A phenylalanine in a loop of this bacterial NTPase gives the binding site its character: an oily ring with an aspartate next door and a helix bearing alanines and basic side chains nearby. The binder is a 114-residue nanobody. Every structure and every effect on binding described here is computed, not measured.

The target: MKILLLTGVPGVGKTTVLRKVAAGLPDWRLAGFYTEEIRSGGERRGFRLVCFDGREGVMARTEFPGPRRVGKYGVDVAVIDALAASSLALEQAVDVYLVDEIGKMECLSEQFVAAIGRILESGKPVVATIALHGKGLIDQVKRRPDVQLWQVTWENRDRLPDDILAWLGKP

The starting nanobody: QVQLVESGGGLVQVGGSLRLSCVVSGSNFRIYSVGWYRQAPGKRREMVADINGFGKTKYAGSVKGRFTISRDNAKKTSYLQMNNVKPEDTGVYYCRLSFFDEYWGQGTQVTVSS

The predicted pose of the binder on its target:
Amino acid sequence: MKILLLTGVPGVGKTTVLRKVAAGLPDWRLAGFYTEEIRSGGERRGFRLVCFDGREGVMARTEFPGPRRVGKYGVDVAVIDALAASSLALEQAVDVYLVDEIGKMECLSEQFVAAIGRILESGKPVVATIALHGKGLIDQVKRRPDVQLWQVTWENRDRLPDDILAWLGKP
Amino acid sequence: QVQLVESGGGLVQVGGSLRLSCVVSGSNFRIYSVGWYRQAPGKRREMVADINGFGKTKYAGSVKGRFTISRDNAKKTSYLQMNNVKPEDTGVYYCRLSFFDEYWGQGTQVTVSS
Repeated sequence: MKILLLTGVPGVGKTTVLRKVAAGLPDWRLAGFYTEEIRSGGERRGFRLVCFDGREGVMARTEFPGPRRVGKYGVDVAVIDALAASSLALEQAVDVYLVDEIGKMECLSEQFVAAIGRILESGKPVVATIALHGKGLIDQVKRRPDVQLWQVTWENRDRLPDDILAWLGKP
Repeated sequence: QVQLVESGGGLVQVGGSLRLSCVVSGSNFRIYSVGWYRQAPGKRREMVADINGFGKTKYAGSVKGRFTISRDNAKKTSYLQMNNVKPEDTGVYYCRLSFFDEYWGQGTQVTVSS
């Protein structure tokens, strides 16, 4: 019933908003992950997924070989599979799932797609960032009748963490 | 408001043991890495040990094998077990929480005497 998606242009601050929400829930059990850039010499070279308990893996790099690519980045689908299996598992103790991002790279993993489907049907609160554009799961989740979709903009991003905490029912 | 309270410091003889505690309130403790840092007189504050929410640890080379960091997420507490202490371990020991944001405790004095 409580599913919130945060969309917006790349670089607007969606990840920062989600991290601030996580920090604002001091007594909640959090599950899920967020994305960090990997940089070398000031140049973005890839991305890692970081679970809220500190597990992590390199999701994508320009140097990764193979046919699974998004833009200039090769994607390590096995890393996404493993972290989705652990951090998006359905657990009774979880108070909220926080996911950054339901995006093109992550959706190359069938395990991730299935895990998102399960948590959206679980009845547990979900707050996720989602790619501005995309097909498949990205489009399908936005069209669900039980989803609220909020835009992250330069004008509202600083107040959004408090708005989301209120939406979650933080006392 | 996030608060970190260190305790367990004091005077300890060379070769002895001491256990430091850092109790945290006001944060979602589990999502933060916890670090122990120390500052000797006239020196820069340096990392001693770190433990993330998953339990993965790091140690400074000077304490590896002698100190053990641990955490109890239910009690929102981190421990630093200091064994076989040396005079160079003397200093003020600080607890640090780190995630998007960071917080520091006020420190607890450890003095190693011969």

The nanobody uses all three of its binding loops. In CDR1, Asn28 hydrogen-bonds to the target's backbone and Ile31 rests against that phenylalanine, target Phe52. In CDR2, Phe54 lies against target Asp53 and Arg55, while Phe99 and Phe100 of CDR3 meet the helix. Framework Lys76 adds a salt bridge to target Asp27. Each variant is compared with its parent, the best design so far.

Q: What happens to binding if we go with G53R?

A: Predicted binding gets much weaker. Binder Gly53 only grazes target Asp53, and with arginine there, no reliable pose emerges. Glycine may be needed for its small size or its backbone flexibility.

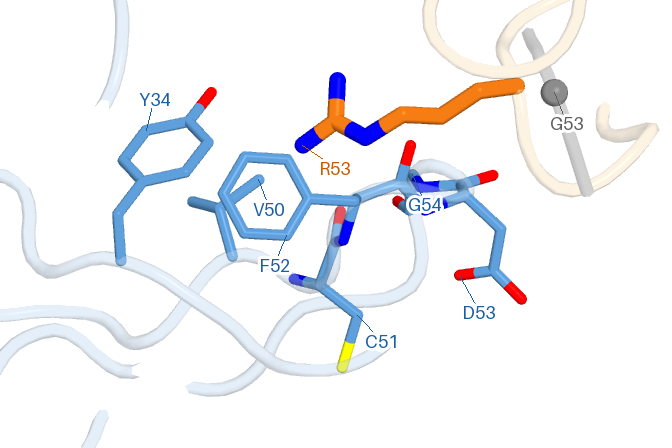
G53R overlaid on the parent's pose near target Phe52, Asp53 and Gly54, with the old residue gray, the new one orange and the target's residues blue. Only one of the repeated predictions is pictured each time, with dashes for its possible hydrogen bonds; the text goes by what most predictions agree on, which may be fewer bonds.

Q: Is S33R likely to strengthen binding?

A: Yes, it is predicted to, and this variant becomes the parent. Ser33 in CDR1 has no steady contact, whereas arginine just reaches target Glu56. Opposite charges may help, though so light a touch hardly explains the gain.

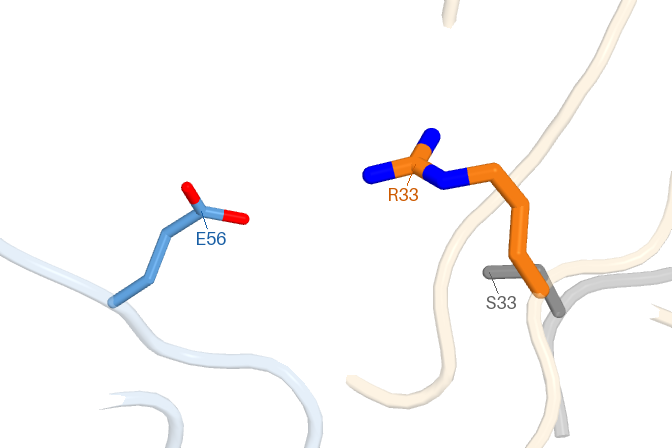
S33R beside target Glu56.

Q: Weaker or stronger: the binder with R30L+G53R+F54N?

A: Much weaker in the prediction, with no dependable pose. Leucine removes a positive charge near target Arg29, but asparagine gives up the ring lying on target Asp53 and Arg55. G53R, already harmful alone, could be enough to explain the loss.

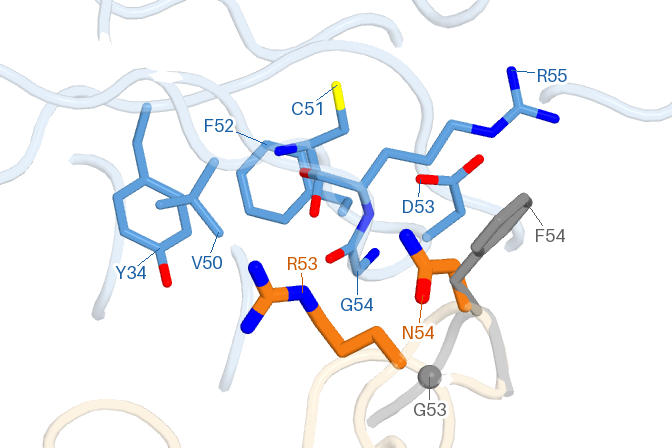
F54N and G53R overlaid on the parent's pose near target Phe52, Asp53 and Arg55.

Q: Does R30S+Y32A+G53A improve recognition of the target?

A: No, modelled recognition worsens sharply, and the binder's placement becomes uncertain. CDR1 loses its arginine near target Arg29 and a tyrosine that brushes target Ala23, while CDR2 gains a methyl group beside target Asp53 and Gly54. The three effects cannot be separated here.

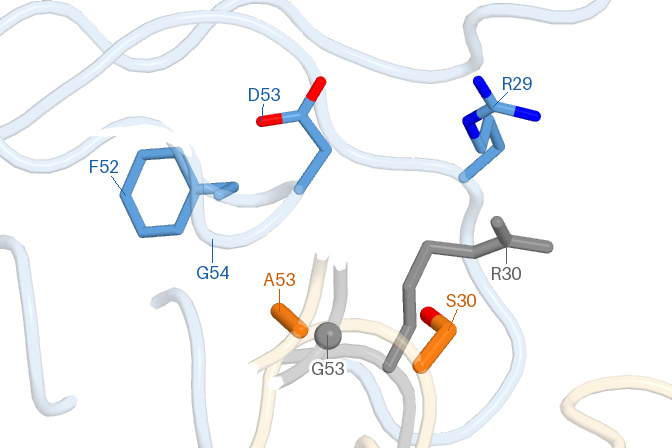
R30S and G53A on the parent's pose, with target Arg29, Phe52 and Asp53.

Q: Would you expect R30E+F54S+F100E to help this binder engage the target?

A: No, it is expected to hinder engagement severely. The glutamates look complementary to target Arg29, Arg19 and Lys20, yet no convincing complex forms. Perhaps charge cannot replace two lost rings, one against target Asp53 and Arg55, the other against Arg19 and Lys20.

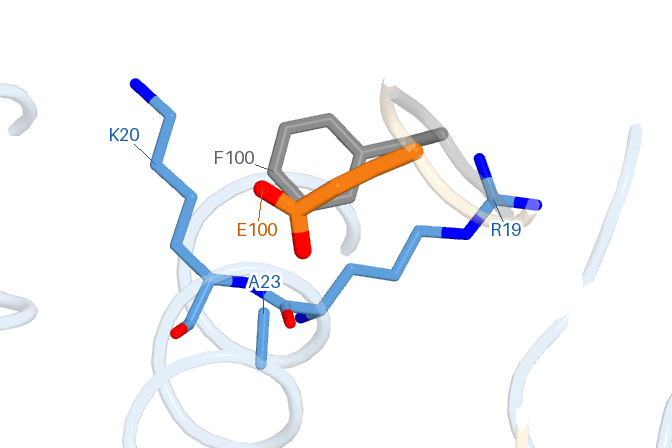
F100E on the parent's pose, beside target Arg19, Lys20 and Ala23.

Q: What happens with R30S alone?

A: Computed binding gets far weaker. Binder Arg30 sits close to target Arg29, so removing its charge might seem a relief, and the serine still brushes target Phe52. These contacts do not explain the loss.

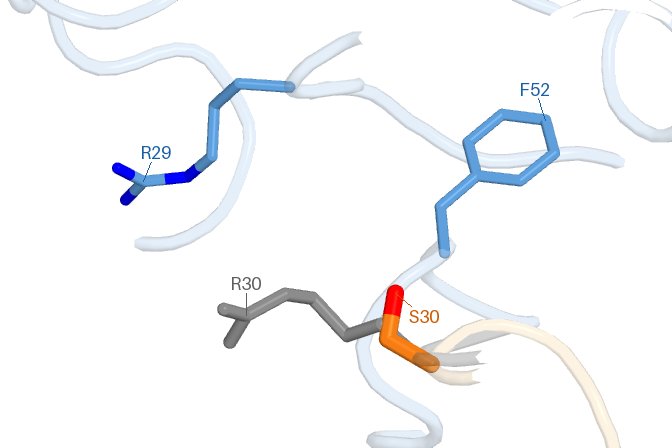
R30S with target Arg29 and Phe52.

Q: Is I31D likely to strengthen binding?

A: No, it is predicted to weaken it greatly. Binder Ile31 nestles against target Ala22, Leu30 and Phe52, and with aspartate the nanobody finds no settled position. Burying a charge in that nonpolar patch probably costs too much.

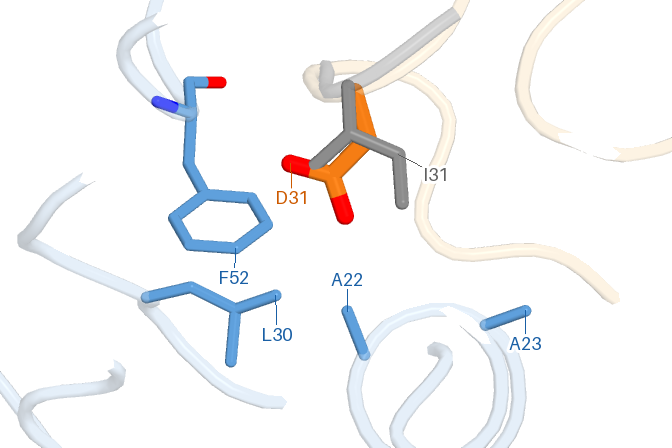
I31D on the parent's pose among target Ala22, Leu30 and Phe52.

Q: Weaker or stronger: the binder with N28P?

A: Far weaker, as modelled, and without a trustworthy pose. Binder Asn28 hydrogen-bonds to the backbone of target Leu25 and Trp28 while resting on Pro26 and Leu30. Proline cannot donate hydrogen bonds and may also distort CDR1.

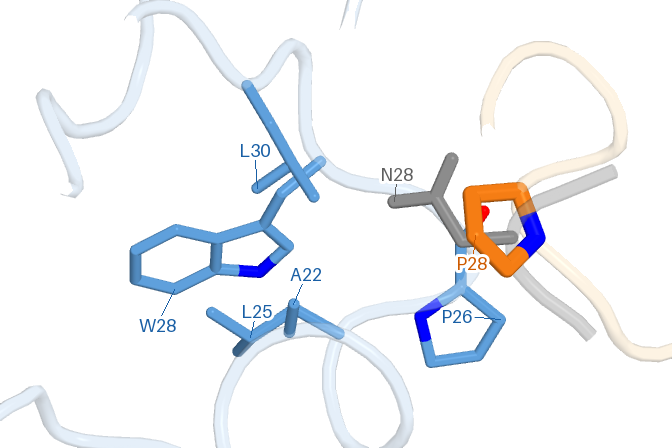
N28P beside target Leu25, Pro26, Trp28 and Leu30.

Q: Does G26Q+S27Y+I31K confer improved recognition?

A: No, predicted recognition falls steeply, leaving no clear docking arrangement. Binder Gly26 and Ser27 only skim target Pro26, and both become bulkier. Lysine at position 31 is a plausible culprit, bringing charge to the nonpolar patch around target Phe52, but it is not tested alone.

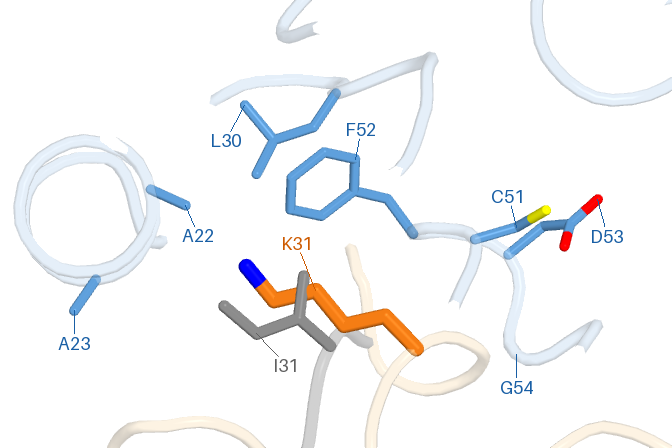
I31K with target Ala22, Leu30 and Phe52.

Q: Would you expect F54M to help engagement?

A: No, computed engagement is much poorer. Methionine keeps the backbone hydrogen bond to target Asp53, still lies against Asp53 and Arg55, and even adds target Gly54. The contacts don't account for the drop, though a flat ring may suit this surface better than a flexible chain.

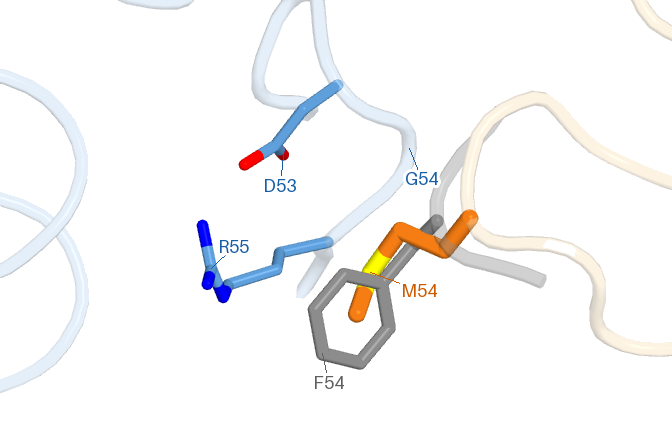
F54M against target Asp53, Gly54 and Arg55.

Q: What happens to binding with R30E+Y32F+R33N?

A: It is predicted to get much weaker, and the pose becomes unreliable. The variant reverses the charge near target Arg29, removes a hydroxyl from the ring near Ala23 and gives up the arginine reaching Glu56. Earlier single substitutions suggest that both lost arginines could matter.

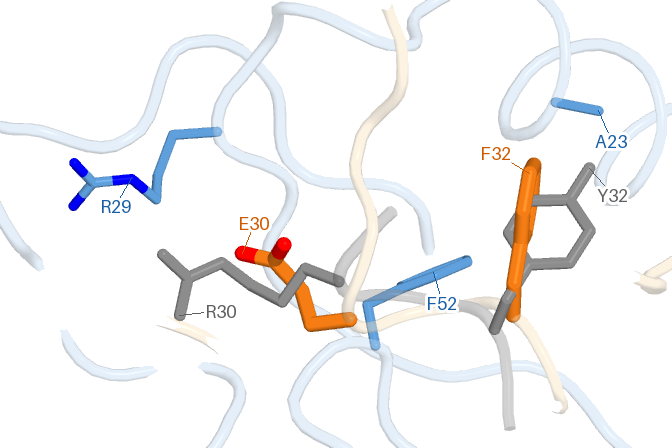
R30E and Y32F with target Ala23, Arg29 and Phe52.

Q: Is S27E likely to strengthen binding?

A: No, modelled binding weakens drastically, with no well-defined complex. Binder Ser27 makes only glancing contact with target Pro26, which explains little. Glutamate might crowd that loop or be repelled by target Asp27.

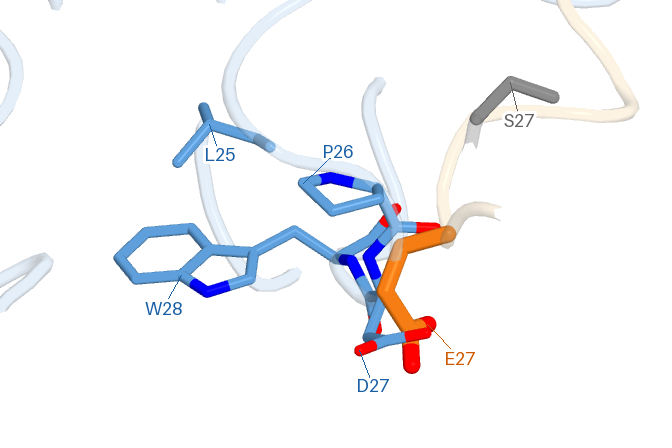
S27E on the parent's pose near target Pro26 and Asp27.

Q: Weaker or stronger: the binder with S27D+I31M+F54Q?

A: Much weaker by prediction, and the nanobody cannot be placed with confidence. An acid again arrives near target Pro26, a flexible chain replaces the branched one on Phe52, and the ring on Asp53 and Arg55 disappears. Any of these could contribute.

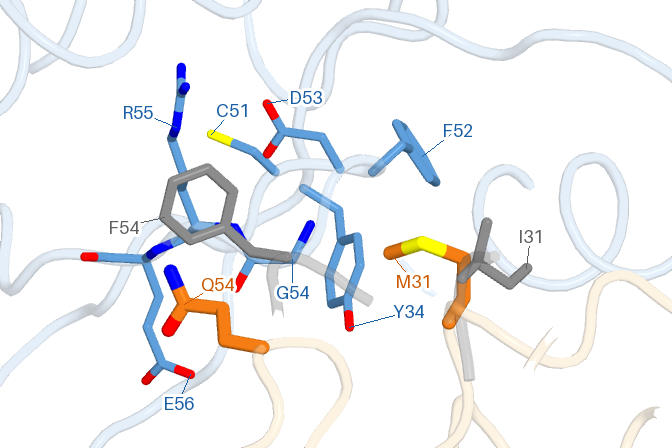
F54Q and I31M with target Phe52, Asp53 and Arg55.

Q: Does R33S+F54Y+F99Y improve recognition?

A: No, computed recognition worsens. Binder Ser33 loses the touch on target Glu56, while Tyr54 keeps the phenylalanine's contacts and adds target Gly54. Binder Tyr99 stays against target Arg19 and hydrogen-bonds to its backbone, trading Ala22, Tyr34 and Phe52 for Ala23. Undoing the helpful S33R may explain the decline, so neither tyrosine can be judged separately.

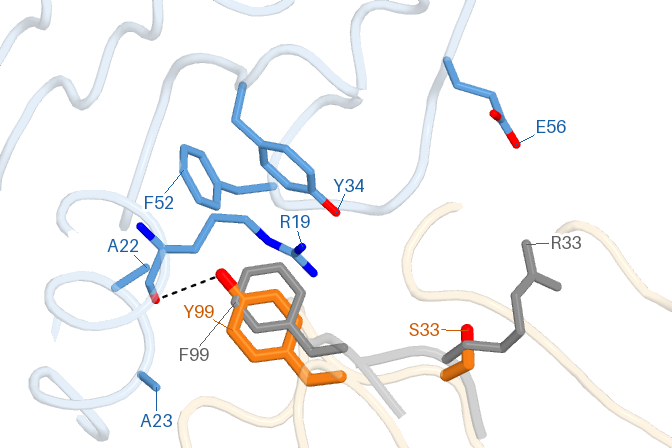
F99Y and R33S with target Arg19, Ala23, Phe52 and Glu56.

Q: Would you expect R30D to help the binder engage?

A: No, it is predicted to hinder engagement badly. Aspartate could in principle pair with target Arg29, yet no credible pose results. Since serine also fares poorly, arginine's length or its influence on CDR1's shape may outweigh the repulsion.

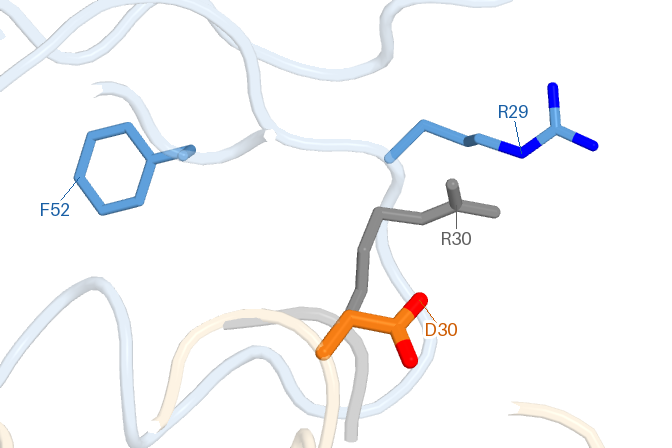
R30D near target Arg29 and Phe52.

Q: What happens if we go with F54H+F99Y+F100M?

A: Predicted binding improves, and this becomes the parent. Binder His54 keeps a flat ring against target Asp53 and Arg55, along with the backbone hydrogen bond. Tyr99 again bonds to the backbone of target Arg19 and leans on Ala23. Met100 retains target Arg19 and Lys20 and also reaches Thr16, perhaps because a flexible chain can follow the helix. Elsewhere, binder Arg30 now rests on target Asp53, and binder Ile31 gains target Ala23. The credit belongs to the combination.

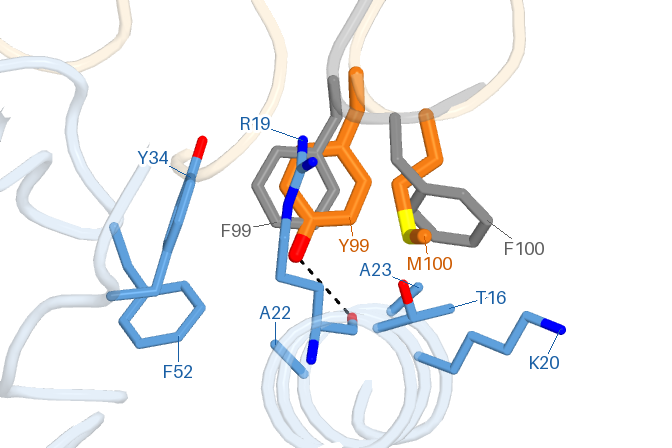
F99Y and F100M with target Thr16, Arg19, Lys20 and Ala23.

Q: Is M100Q likely to strengthen binding?

A: No, it is expected to weaken it greatly, and the pose is no longer secure. Glutamine is about as long as methionine but polar. Both methionine and phenylalanine are accommodated here, suggesting that the hydrocarbon stems of target Arg19 and Lys20 prefer a nonpolar partner.

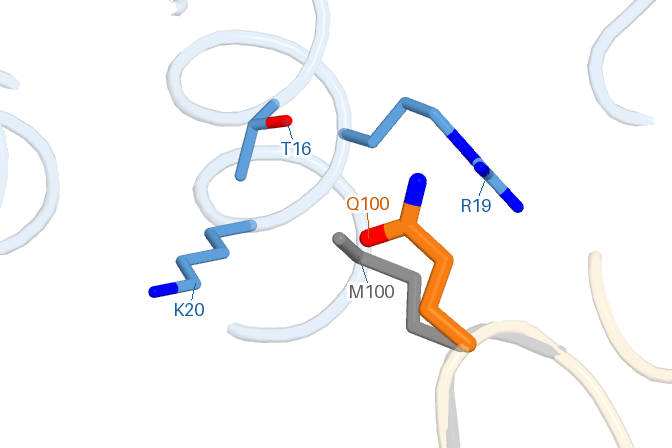
M100Q on the parent's pose beside target Thr16, Arg19 and Lys20.

The best design overall carries S33R+F54H+F99Y+F100M. It has a confidently modelled interface and is predicted to bind far better than the starting nanobody.

Its sequence: QVQLVESGGGLVQVGGSLRLSCVVSGSNFRIYRVGWYRQAPGKRREMVADINGHGKTKYAGSVKGRFTISRDNAKKTSYLQMNNVKPEDTGVYYCRLSYMDEYWGQGTQVTVSS

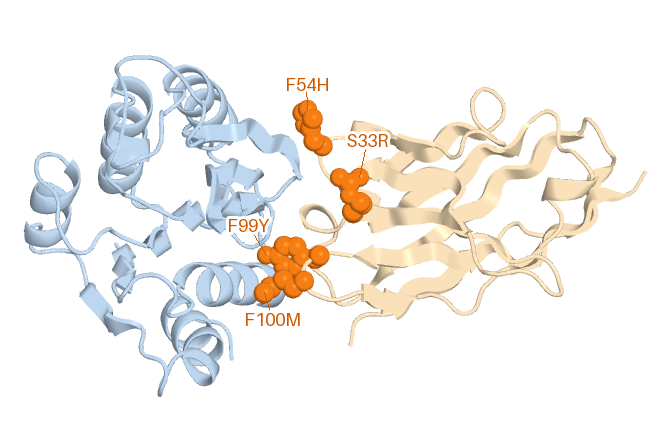
The whole final complex, with the target pale blue, the binder pale orange and the side chains changed from the start as orange spheres.

So what does this target want? In the binder's CDR1, the predictions favor Asn28 for hydrogen bonds to the target's backbone, nonpolar Ile31 against target Ala22 and Phe52, and arginines at positions 30 and 33. In CDR2 they favor tiny Gly53 followed by a flat ring such as histidine or phenylalanine; in the best design, both positions bond backbone to backbone with target Asp53. In CDR3, the favored combination sets Tyr99 and nonpolar Met100 against the helix. Framework Lys76 keeps its salt bridge to target Asp27, though no variant tests its importance.

The predictions argue against putting a charge at binder position 31, an acid at 27, proline at 28, arginine at 53, a flexible chain at 54 or a polar side chain at 100. They also favor leaving binder Arg30 in place, despite its like-charged neighbor on the target.